# Binder substitutions at a helical face of a DUF86 protein

The surface covered by the binder is a largely helical face of a bacterial DUF86 domain-containing protein, where small and nonpolar side chains lie among arginines and glutamates. The binder is a 76-residue helical miniprotein. Every structure and binding outcome described here comes from computation rather than experiment.

Target sequence: MVFREESVIERLKKLEEVLAKLGERARITLEEYQRDTDARWIIERGLELGSSAILDIGNHVLAGAFQISVEEYEQILERLREKGVISPDLHSELRGLGGFRNILVHGYLTLNPDLVYEHYRRALRSFPRFIAEIERWLAQRGT

Starting binder sequence: MSEKKKELLKLFKEFDKKFKKGNKEQRRRLYYNMVASVNAFDVEGSDEIVINLWEIYKGDEEQREKAVKKVLKILN

A model of the two together, with the target as the first chain:
């Protein structure tokens, strides 16, 4: 099986688009977030798309470069750490991303805006770090 | 402590110089690498620094100049 770096690069570009949208409101306070329904919808959707992109990129790397198939989202991040694709610190920062993504997709009746805002603040740091670490891994892998 | 902030300040000043002269792809790589550096040092104010790095990357010249000043203030 031949690993296709271009497929990962395409997905990283998509994640960058999502991150750009999330970044537009980076200075929003918790109080403003709680009052602003439009902001909540945009940020919830951006976090859903961004977390899904991260998990998709991870799964693509595992399948293509390591011939690994996993059943659960959290296993994707763990296997990326085990294979040295992402650092232990980044893995720790992304812990619970799969569960949170599921809440965004399926749990709208139980969606806590304070919890979403907390994840949003973390994503503003962790999503760019994920992009940097994947790109570093691609460069080190080199052909 | 003060030594971590001094080293990060040095890295940020190098980032700022290279960013001003860089093309679009060079600026992109500098941004993502600088965010990774800020996260690794994890000094007081790192969350605010990352927000301002985004403004340097995507903002216009005026927004960039303001964001640079804010980062320098946090690291000094």
């Amino acid at each position: 099986m031949v690993f296709r770096e271009e497929s990962v690069i395409e997905r990283l570009k998509k994640l960058e688009e999502v991150l750009a949208k999330l970044g537009e409101r980076a200075r929003i306070t918790l109080e403003e977030y709680q009052r602003d329904t439009d902001a909540r919808w945009i940020i919830e959707r951006g976090l859903e798309l961004g977390s899904s992109a991260i998990l998709d990129i991870g799964n693509h790397v595992l399948a293509g470069a390591f011939q690994i198939s996993v059943e659960e989202y959290e296993q994707i991040l763990e296997r990326l750490r085990e294979k040295g694709v992402i650092s232990p610190d980044l893995h720790s920062e992304l812990r619970g991303l799969g569960g949170f993504r599921n809440i965004l997709v399926h749990g709208y009746l139980t969606l806590n805006p304070d919890l979403v805002y907390e994840h949003y603040r973390r994503a503003l740091r962790s999503f760019p770090r994920f992009i940097a670490e994947i790109e570093r891994w691609l460069a080190q892998r080199g052909t | 402590m003060s030594e971590k902030k001094k080293e990060l300040l040095k890295l940020f000043k190098e980032f700022d110089k290279k960013f001003k002269k860089g093309n679009k792809e060079q600026r992109r790589r500098l941004y993502y690498n600088m965010v990774a550096s800020v996260n690794a040092f994890d000094v007081e104010g790192s969350d605010e620094i990352v927000i301002n790095l985004w403004e340097i990357y995507k903002g216009d010249e005026e927004q960039r100049e303001k964001a640079v000043k804010k980062v320098l203030k946090i690291l000094n």

At the start, binder helix 2 lies against target Glu16 and the stretch from Arg125 to Glu135. Binder helix 3 covers target Leu19, Ala20, Gly23, Ala26 and Arg27, and also reaches Arg125. Each variant is built on the current lead, the best design so far, and compared with it.

## The margins of the interface and target Arg27

The first variant changes binder phenylalanine 41 to tyrosine, at a helix 2 position with no stable target contact. When introduced into this binder, the substitution is predicted to have essentially no effect on binding. Tyr41 also stays clear of the target, and although binder Tyr32 gains a hydrogen bond to target Glu16, the starting design remains the lead.

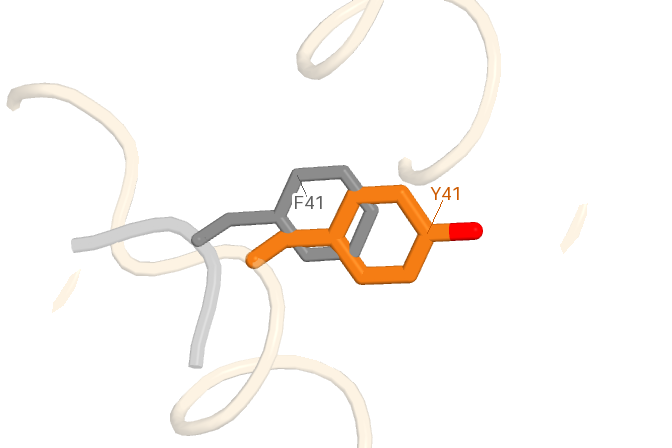
Phenylalanine 41 to tyrosine, with no target residue near enough to draw; close-ups show the old side chain in gray, the new one in orange and target residues in blue. In every panel, a dashed line is a polar contact in that particular model; some don't hold up in repeat predictions, and the text doesn't count them.

Binder Lys70, in helix 4, sits near the like charge of target Arg27, and the next variant changes lysine 70 to glutamate. Predicted affinity stays about flat. Glu70 forms no lasting contact, which suggests that this position is too peripheral for its charge to matter much. Lysine is retained.

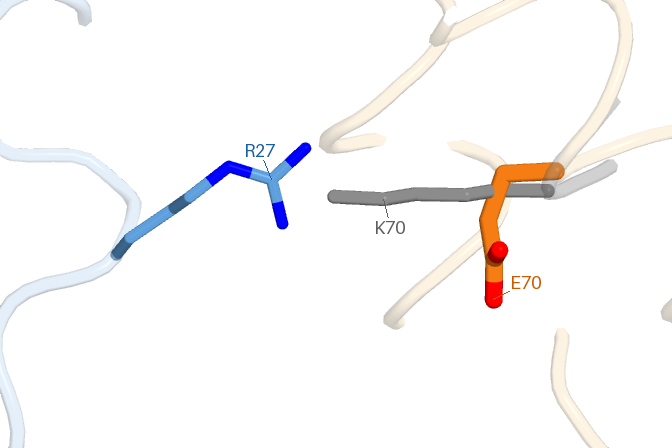
Lysine 70 to glutamate, shown with target Arg27.

Two substitutions then enter together: asparagine 52 to leucine and glutamate 62 to lysine. Binder Asn52, in helix 3, hydrogen-bonds to target Arg27, while Glu62, in helix 4, has no regular partner on the target. As modelled, the pair is a probable improvement, and it becomes the current lead. Leu52 only grazes Arg27, Lys62 stays off the target, and binder Arg29 gains a salt bridge to target Glu135. The hydrogen bond from position 52 appears dispensable, but the gain cannot be assigned to either substitution alone.

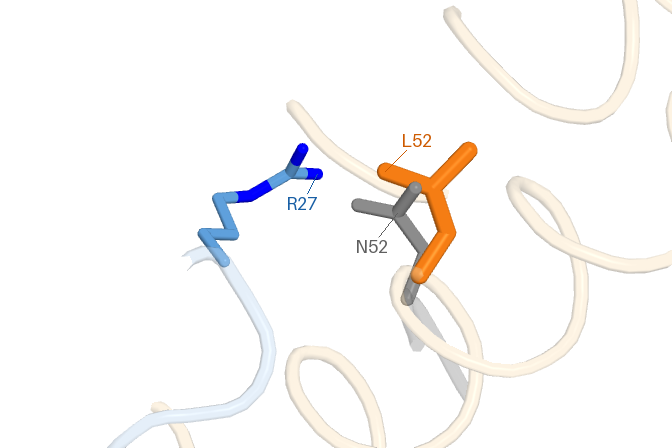
Asparagine 52 to leucine, shown with target Arg27.

Serine 37 to alanine alters a binder helix 2 residue that does not engage the target. Our calculations indicate that it is roughly neutral toward complex formation. Alanine generally suits a helix, but here it adds no contact and is not carried forward.

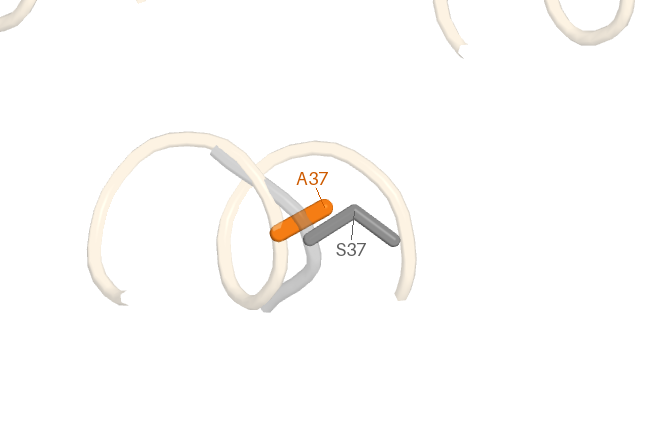
Serine 37 to alanine, with no target residue close enough to appear.

## Helix 3 and the target surface from Ala20 to Arg27

In the current lead, binder Trp54 rests against target Ala20 and Gly23 and hydrogen-bonds to the Gly23 backbone. The next variant changes tryptophan 54 to phenylalanine. In this binder, the substitution is predicted to improve binding greatly, and it joins the lead. Phe54 keeps the packing against both residues without the hydrogen bond. Elsewhere, binder Tyr32 gains contact with target Ala132, and binder Arg29 loses its salt bridge to Glu135. Alanine and glycine leave a shallow surface close to the target backbone, and the smaller ring plausibly fits it better than the bulky indole.

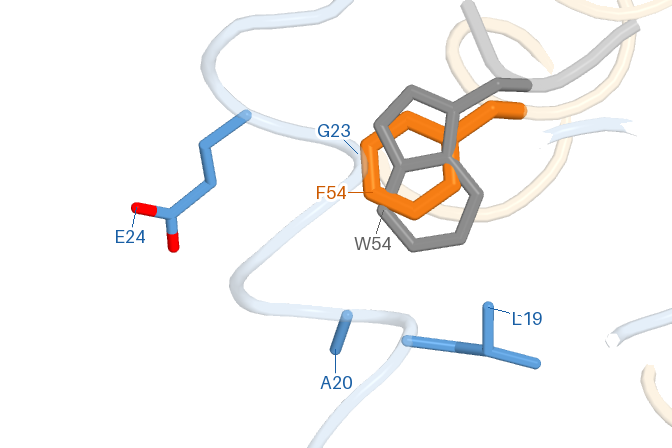
Tryptophan 54 to phenylalanine, shown with target Leu19, Ala20, Gly23 and Glu24.

Leucine 52 to phenylalanine places the same ring at a binder position in marginal contact with target Arg27. Predicted affinity falls sharply, and leucine stays. Phe52 is itself hardly in contact with Arg27, yet that arginine loses its salt bridge to binder Glu48 and its packing with binder Ile51. The rigid ring may disturb how helix 3 sits against the arginine while supplying little in return.

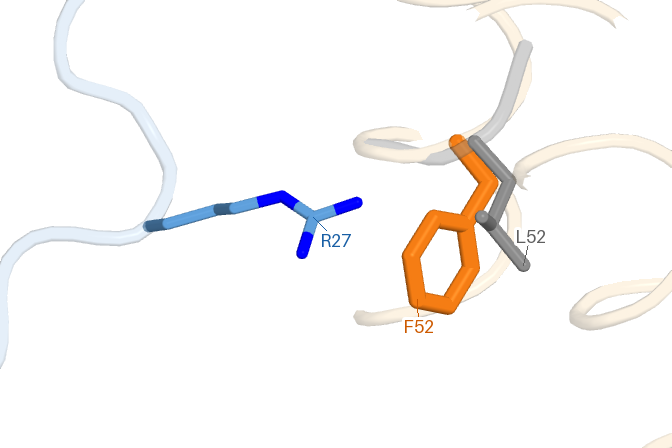
Leucine 52 to phenylalanine, shown with target Arg27.

## Helix 2 and the target surface from Arg125 to Arg129

Binder Val35 lies against target Pro128, and the next variant changes valine 35 to glutamate. In the model, this is a probable impairment, and a large one, so valine is kept. The variant yields no reliable docked arrangement from which to read new contacts. A likely explanation is that a carboxylate pressed against the nonpolar proline ring would give up water without gaining a partner.

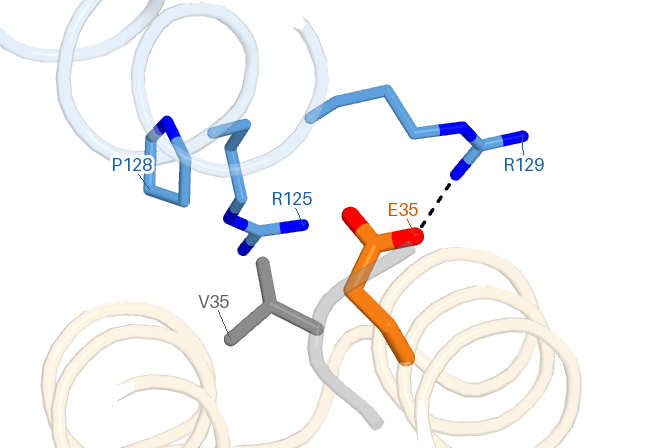
Valine 35 to glutamate, shown with target Arg125, Pro128 and Arg129.

The following variant combines asparagine 39 to tyrosine with phenylalanine 54 to leucine. Binder Asn39 hydrogen-bonds to the side chain and backbone of target Arg125 and nestles against Arg125 and Arg129, while Phe54 covers target Ala20 and Gly23. Our calculations indicate that the pair strongly disfavors complex formation, and neither change is kept. The binder cannot be placed on the target with confidence. Tyrosine may crowd the arginines, or leucine may cover the shallow patch poorly, but the variant does not separate these possibilities.

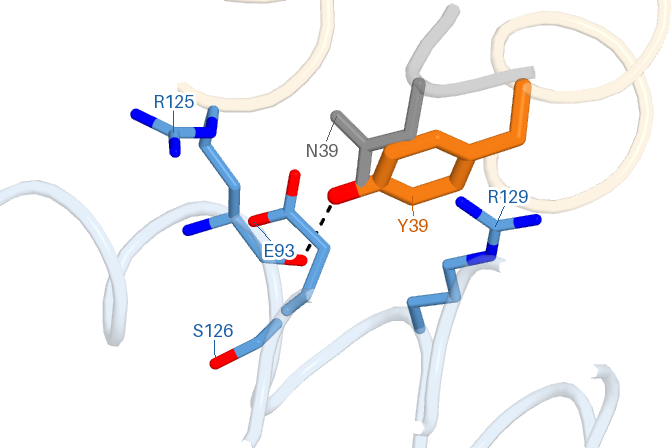
Asparagine 39 to tyrosine, shown with target Glu93, Arg125, Ser126 and Arg129.

Asparagine 39 to aspartate, made alone, replaces that same arginine-contacting amide with a carboxylate of similar size. When introduced into the binder, it is predicted to strengthen binding greatly, and this variant becomes the current lead. Asp39 forms salt bridges with target Arg125 and Arg129 while retaining its packing and a backbone hydrogen bond with Arg125. Binder Ala36 also comes into contact with Arg129, and binder Lys70 is no longer close to Arg27. Pairing with the arginines probably outweighs the repulsion from nearby target Glu93.

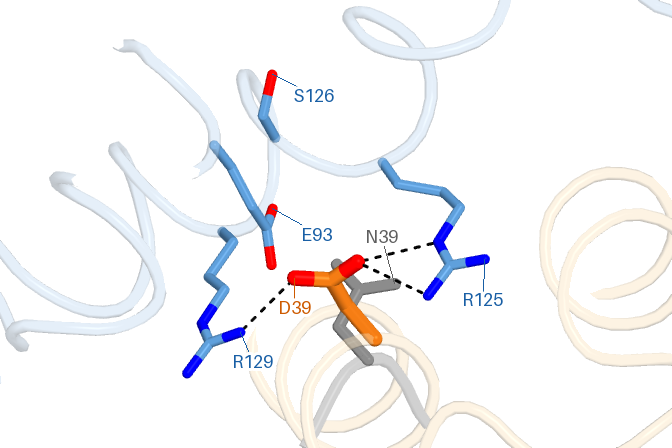
Asparagine 39 to aspartate, shown with target Glu93, Arg125, Ser126 and Arg129.

## Charged contacts across the interface

Glutamate 48 to lysine reverses the charge of a binder helix 3 residue that forms a salt bridge with target Arg27. Predicted affinity is about level, and the lead is unchanged. Lys48 makes no persistent contact, binder Phe54 adds contact with target Glu24, and binder Lys70 again approaches Arg27. The lost salt bridge seems to contribute little, perhaps because binder Glu55 also pairs with this arginine.

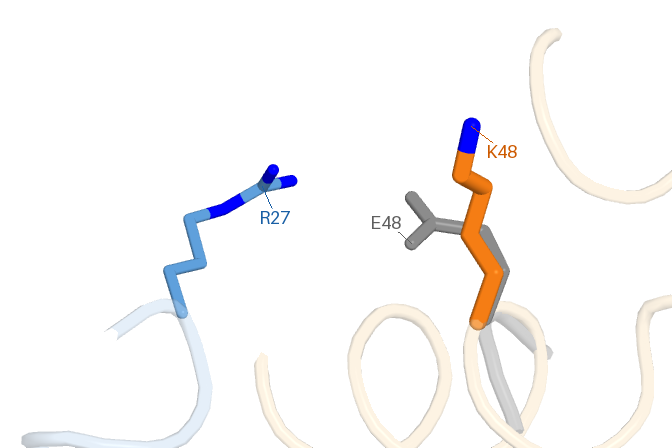
Glutamate 48 to lysine, shown with target Arg27.

Binder Arg28, in helix 2, lies along target Glu16 and forms salt bridges with both Glu16 and Glu135. The next variant changes arginine 28 to leucine. On this target, the modelled result is a probable impairment of large size, and arginine stays. Leu28 has no sustained target contact. Being shorter and uncharged, it presumably cannot replace a side chain that links acidic residues on separate target helices.

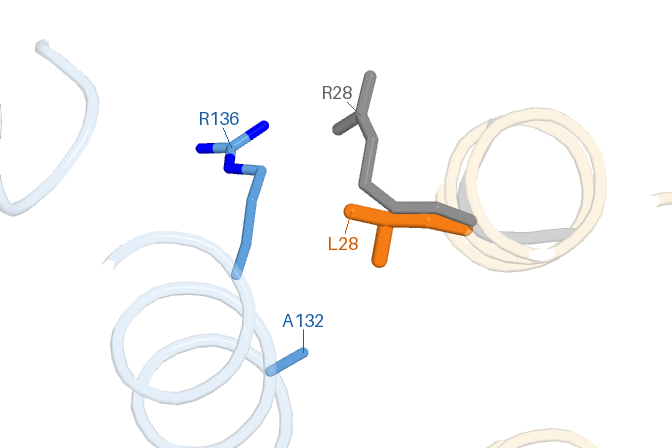
Arginine 28 to leucine, with the old binder overlaid on the new pose and target Ala132 and Arg136 drawn.

Glutamate 55 to aspartate shortens another binder partner of target Arg27. Our calculations indicate little effect on complex formation, so glutamate is retained. Asp55 preserves the salt bridge, although the one from binder Glu48 is lost. This edge of the interface appears to tolerate some rearrangement of its ion pairs.

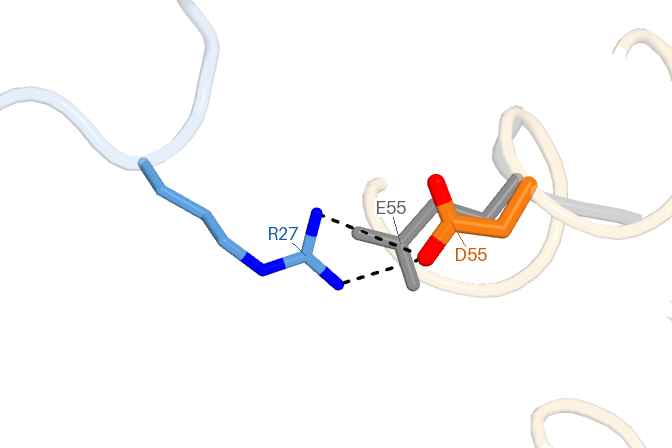
Glutamate 55 to aspartate, shown with target Arg27.

Aspartate 39 to leucine changes the binder residue that pairs with target Arg125 and Arg129. In this binder, the substitution is expected to impair binding severely, and it is not adopted. Leu39 still touches both arginines but makes neither the salt bridges nor the hydrogen bond. Binder Asp42 and Val50 also lose their contacts with Arg125, and Ala36 loses Arg129. Together with the asparagine and aspartate results, this suggests that filling the space is insufficient and that a compact acid helps organize the surrounding contacts.

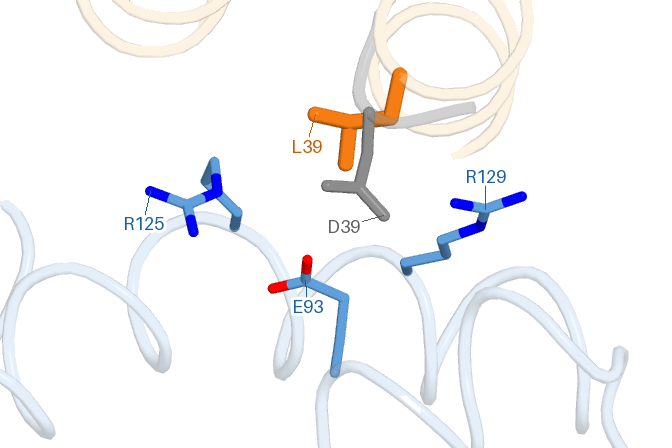
Aspartate 39 to leucine, shown with target Glu93, Arg125 and Arg129.

## Positions flanking the main contacts

Leucine 52 to glutamine puts a polar side chain at the binder position that skims target Arg27. Predicted affinity holds about steady, and leucine remains. Gln52 makes similarly slight contact, binder Glu55 loses its salt bridge to Arg27, and Lys70 moves near that arginine. Since glutamine serves about as well as leucine and phenylalanine does not, shape probably matters more here than hydrophobicity.

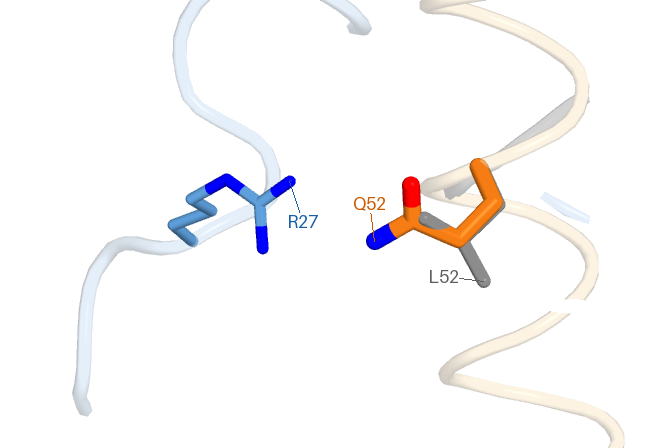
Leucine 52 to glutamine, shown with target Arg27.

Binder Ala36, in helix 2, touches target Arg129, and the next variant changes alanine 36 to tyrosine. The computed outcome is a probable impairment, so alanine is kept. Tyr36 maintains contact with Arg129 and extends to target Glu133 and Arg136. These added contacts do not explain the decline, though partly covering charged residues with a bulky ring may cost more than it returns.

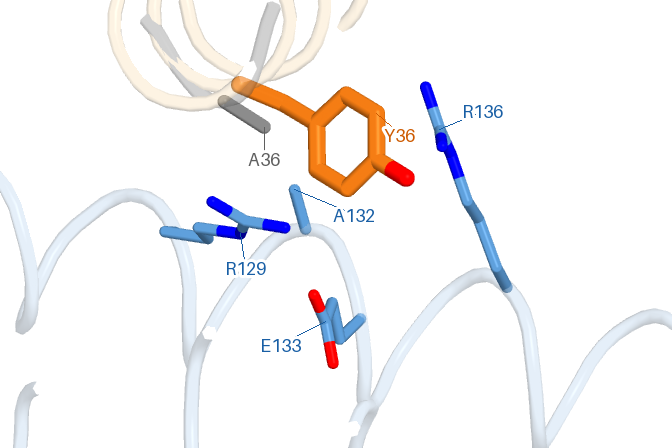
Alanine 36 to tyrosine, shown with target Arg129, Ala132, Glu133 and Arg136.

Lysine 69 to glutamate reverses a charge in binder helix 4, at a position with no consistent target contact. Our calculations indicate that it is close to neutral toward complex formation. Glu69 likewise finds no partner on the target, and the lead is unchanged.

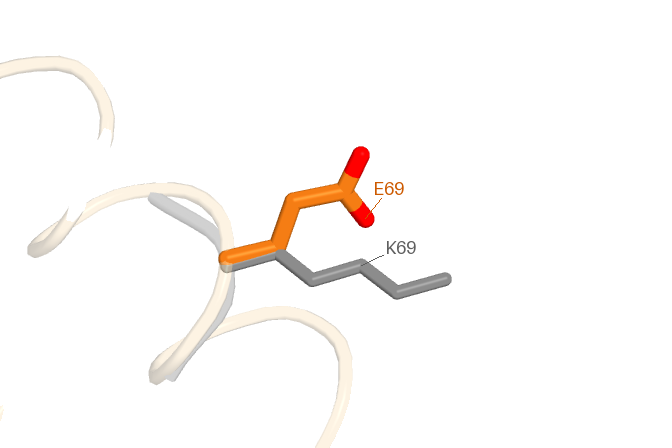
Lysine 69 to glutamate, with no target residue within drawing range.

## The resulting interface

The best design overall carries asparagine 39 to aspartate, asparagine 52 to leucine, tryptophan 54 to phenylalanine and glutamate 62 to lysine. It is predicted to bind far better than the starting design, and its interface is modelled with confidence.

Final binder sequence: MSEKKKELLKLFKEFDKKFKKGNKEQRRRLYYNMVASVDAFDVEGSDEIVILLFEIYKGDEKQREKAVKKVLKILN

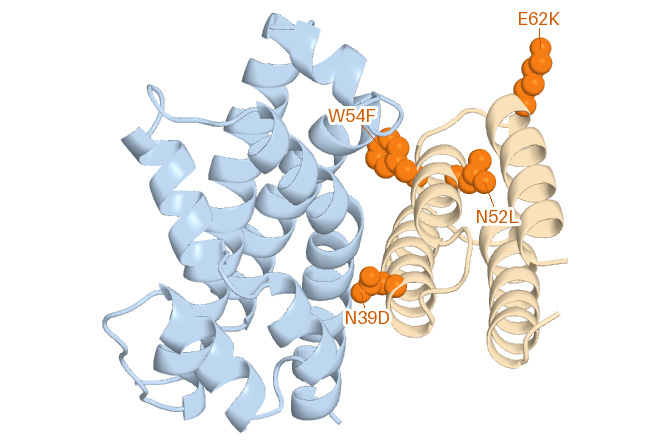
The whole final complex, with the target in pale blue, the binder in pale orange and side chains that differ from the start as orange spheres.

The predictions favor a binder that matches the target's charged clusters and fits closely over the nonpolar surface between them. Binder position 39 does best with a compact acid that engages target Arg125 and Arg129, with binder Asp42 and Asp47 also pairing with Arg125. Position 28 favors a long, positive arginine reaching target Glu16 and Glu135. The nonpolar contacts favor valine at 35 against target Pro128, phenylalanine rather than tryptophan at 54 over Ala20 and Gly23, and a small residue at 36 beside Arg129. Binder Tyr32 and Ile51 also contribute packing, although neither is varied here.

The predictions argue against leucine at binder positions 28 and 39, an acid at 35, and bulky aromatic rings at 36 and 52. Individual salt bridges to target Arg27 appear expendable, and the single substitutions at positions away from the target make little predicted difference.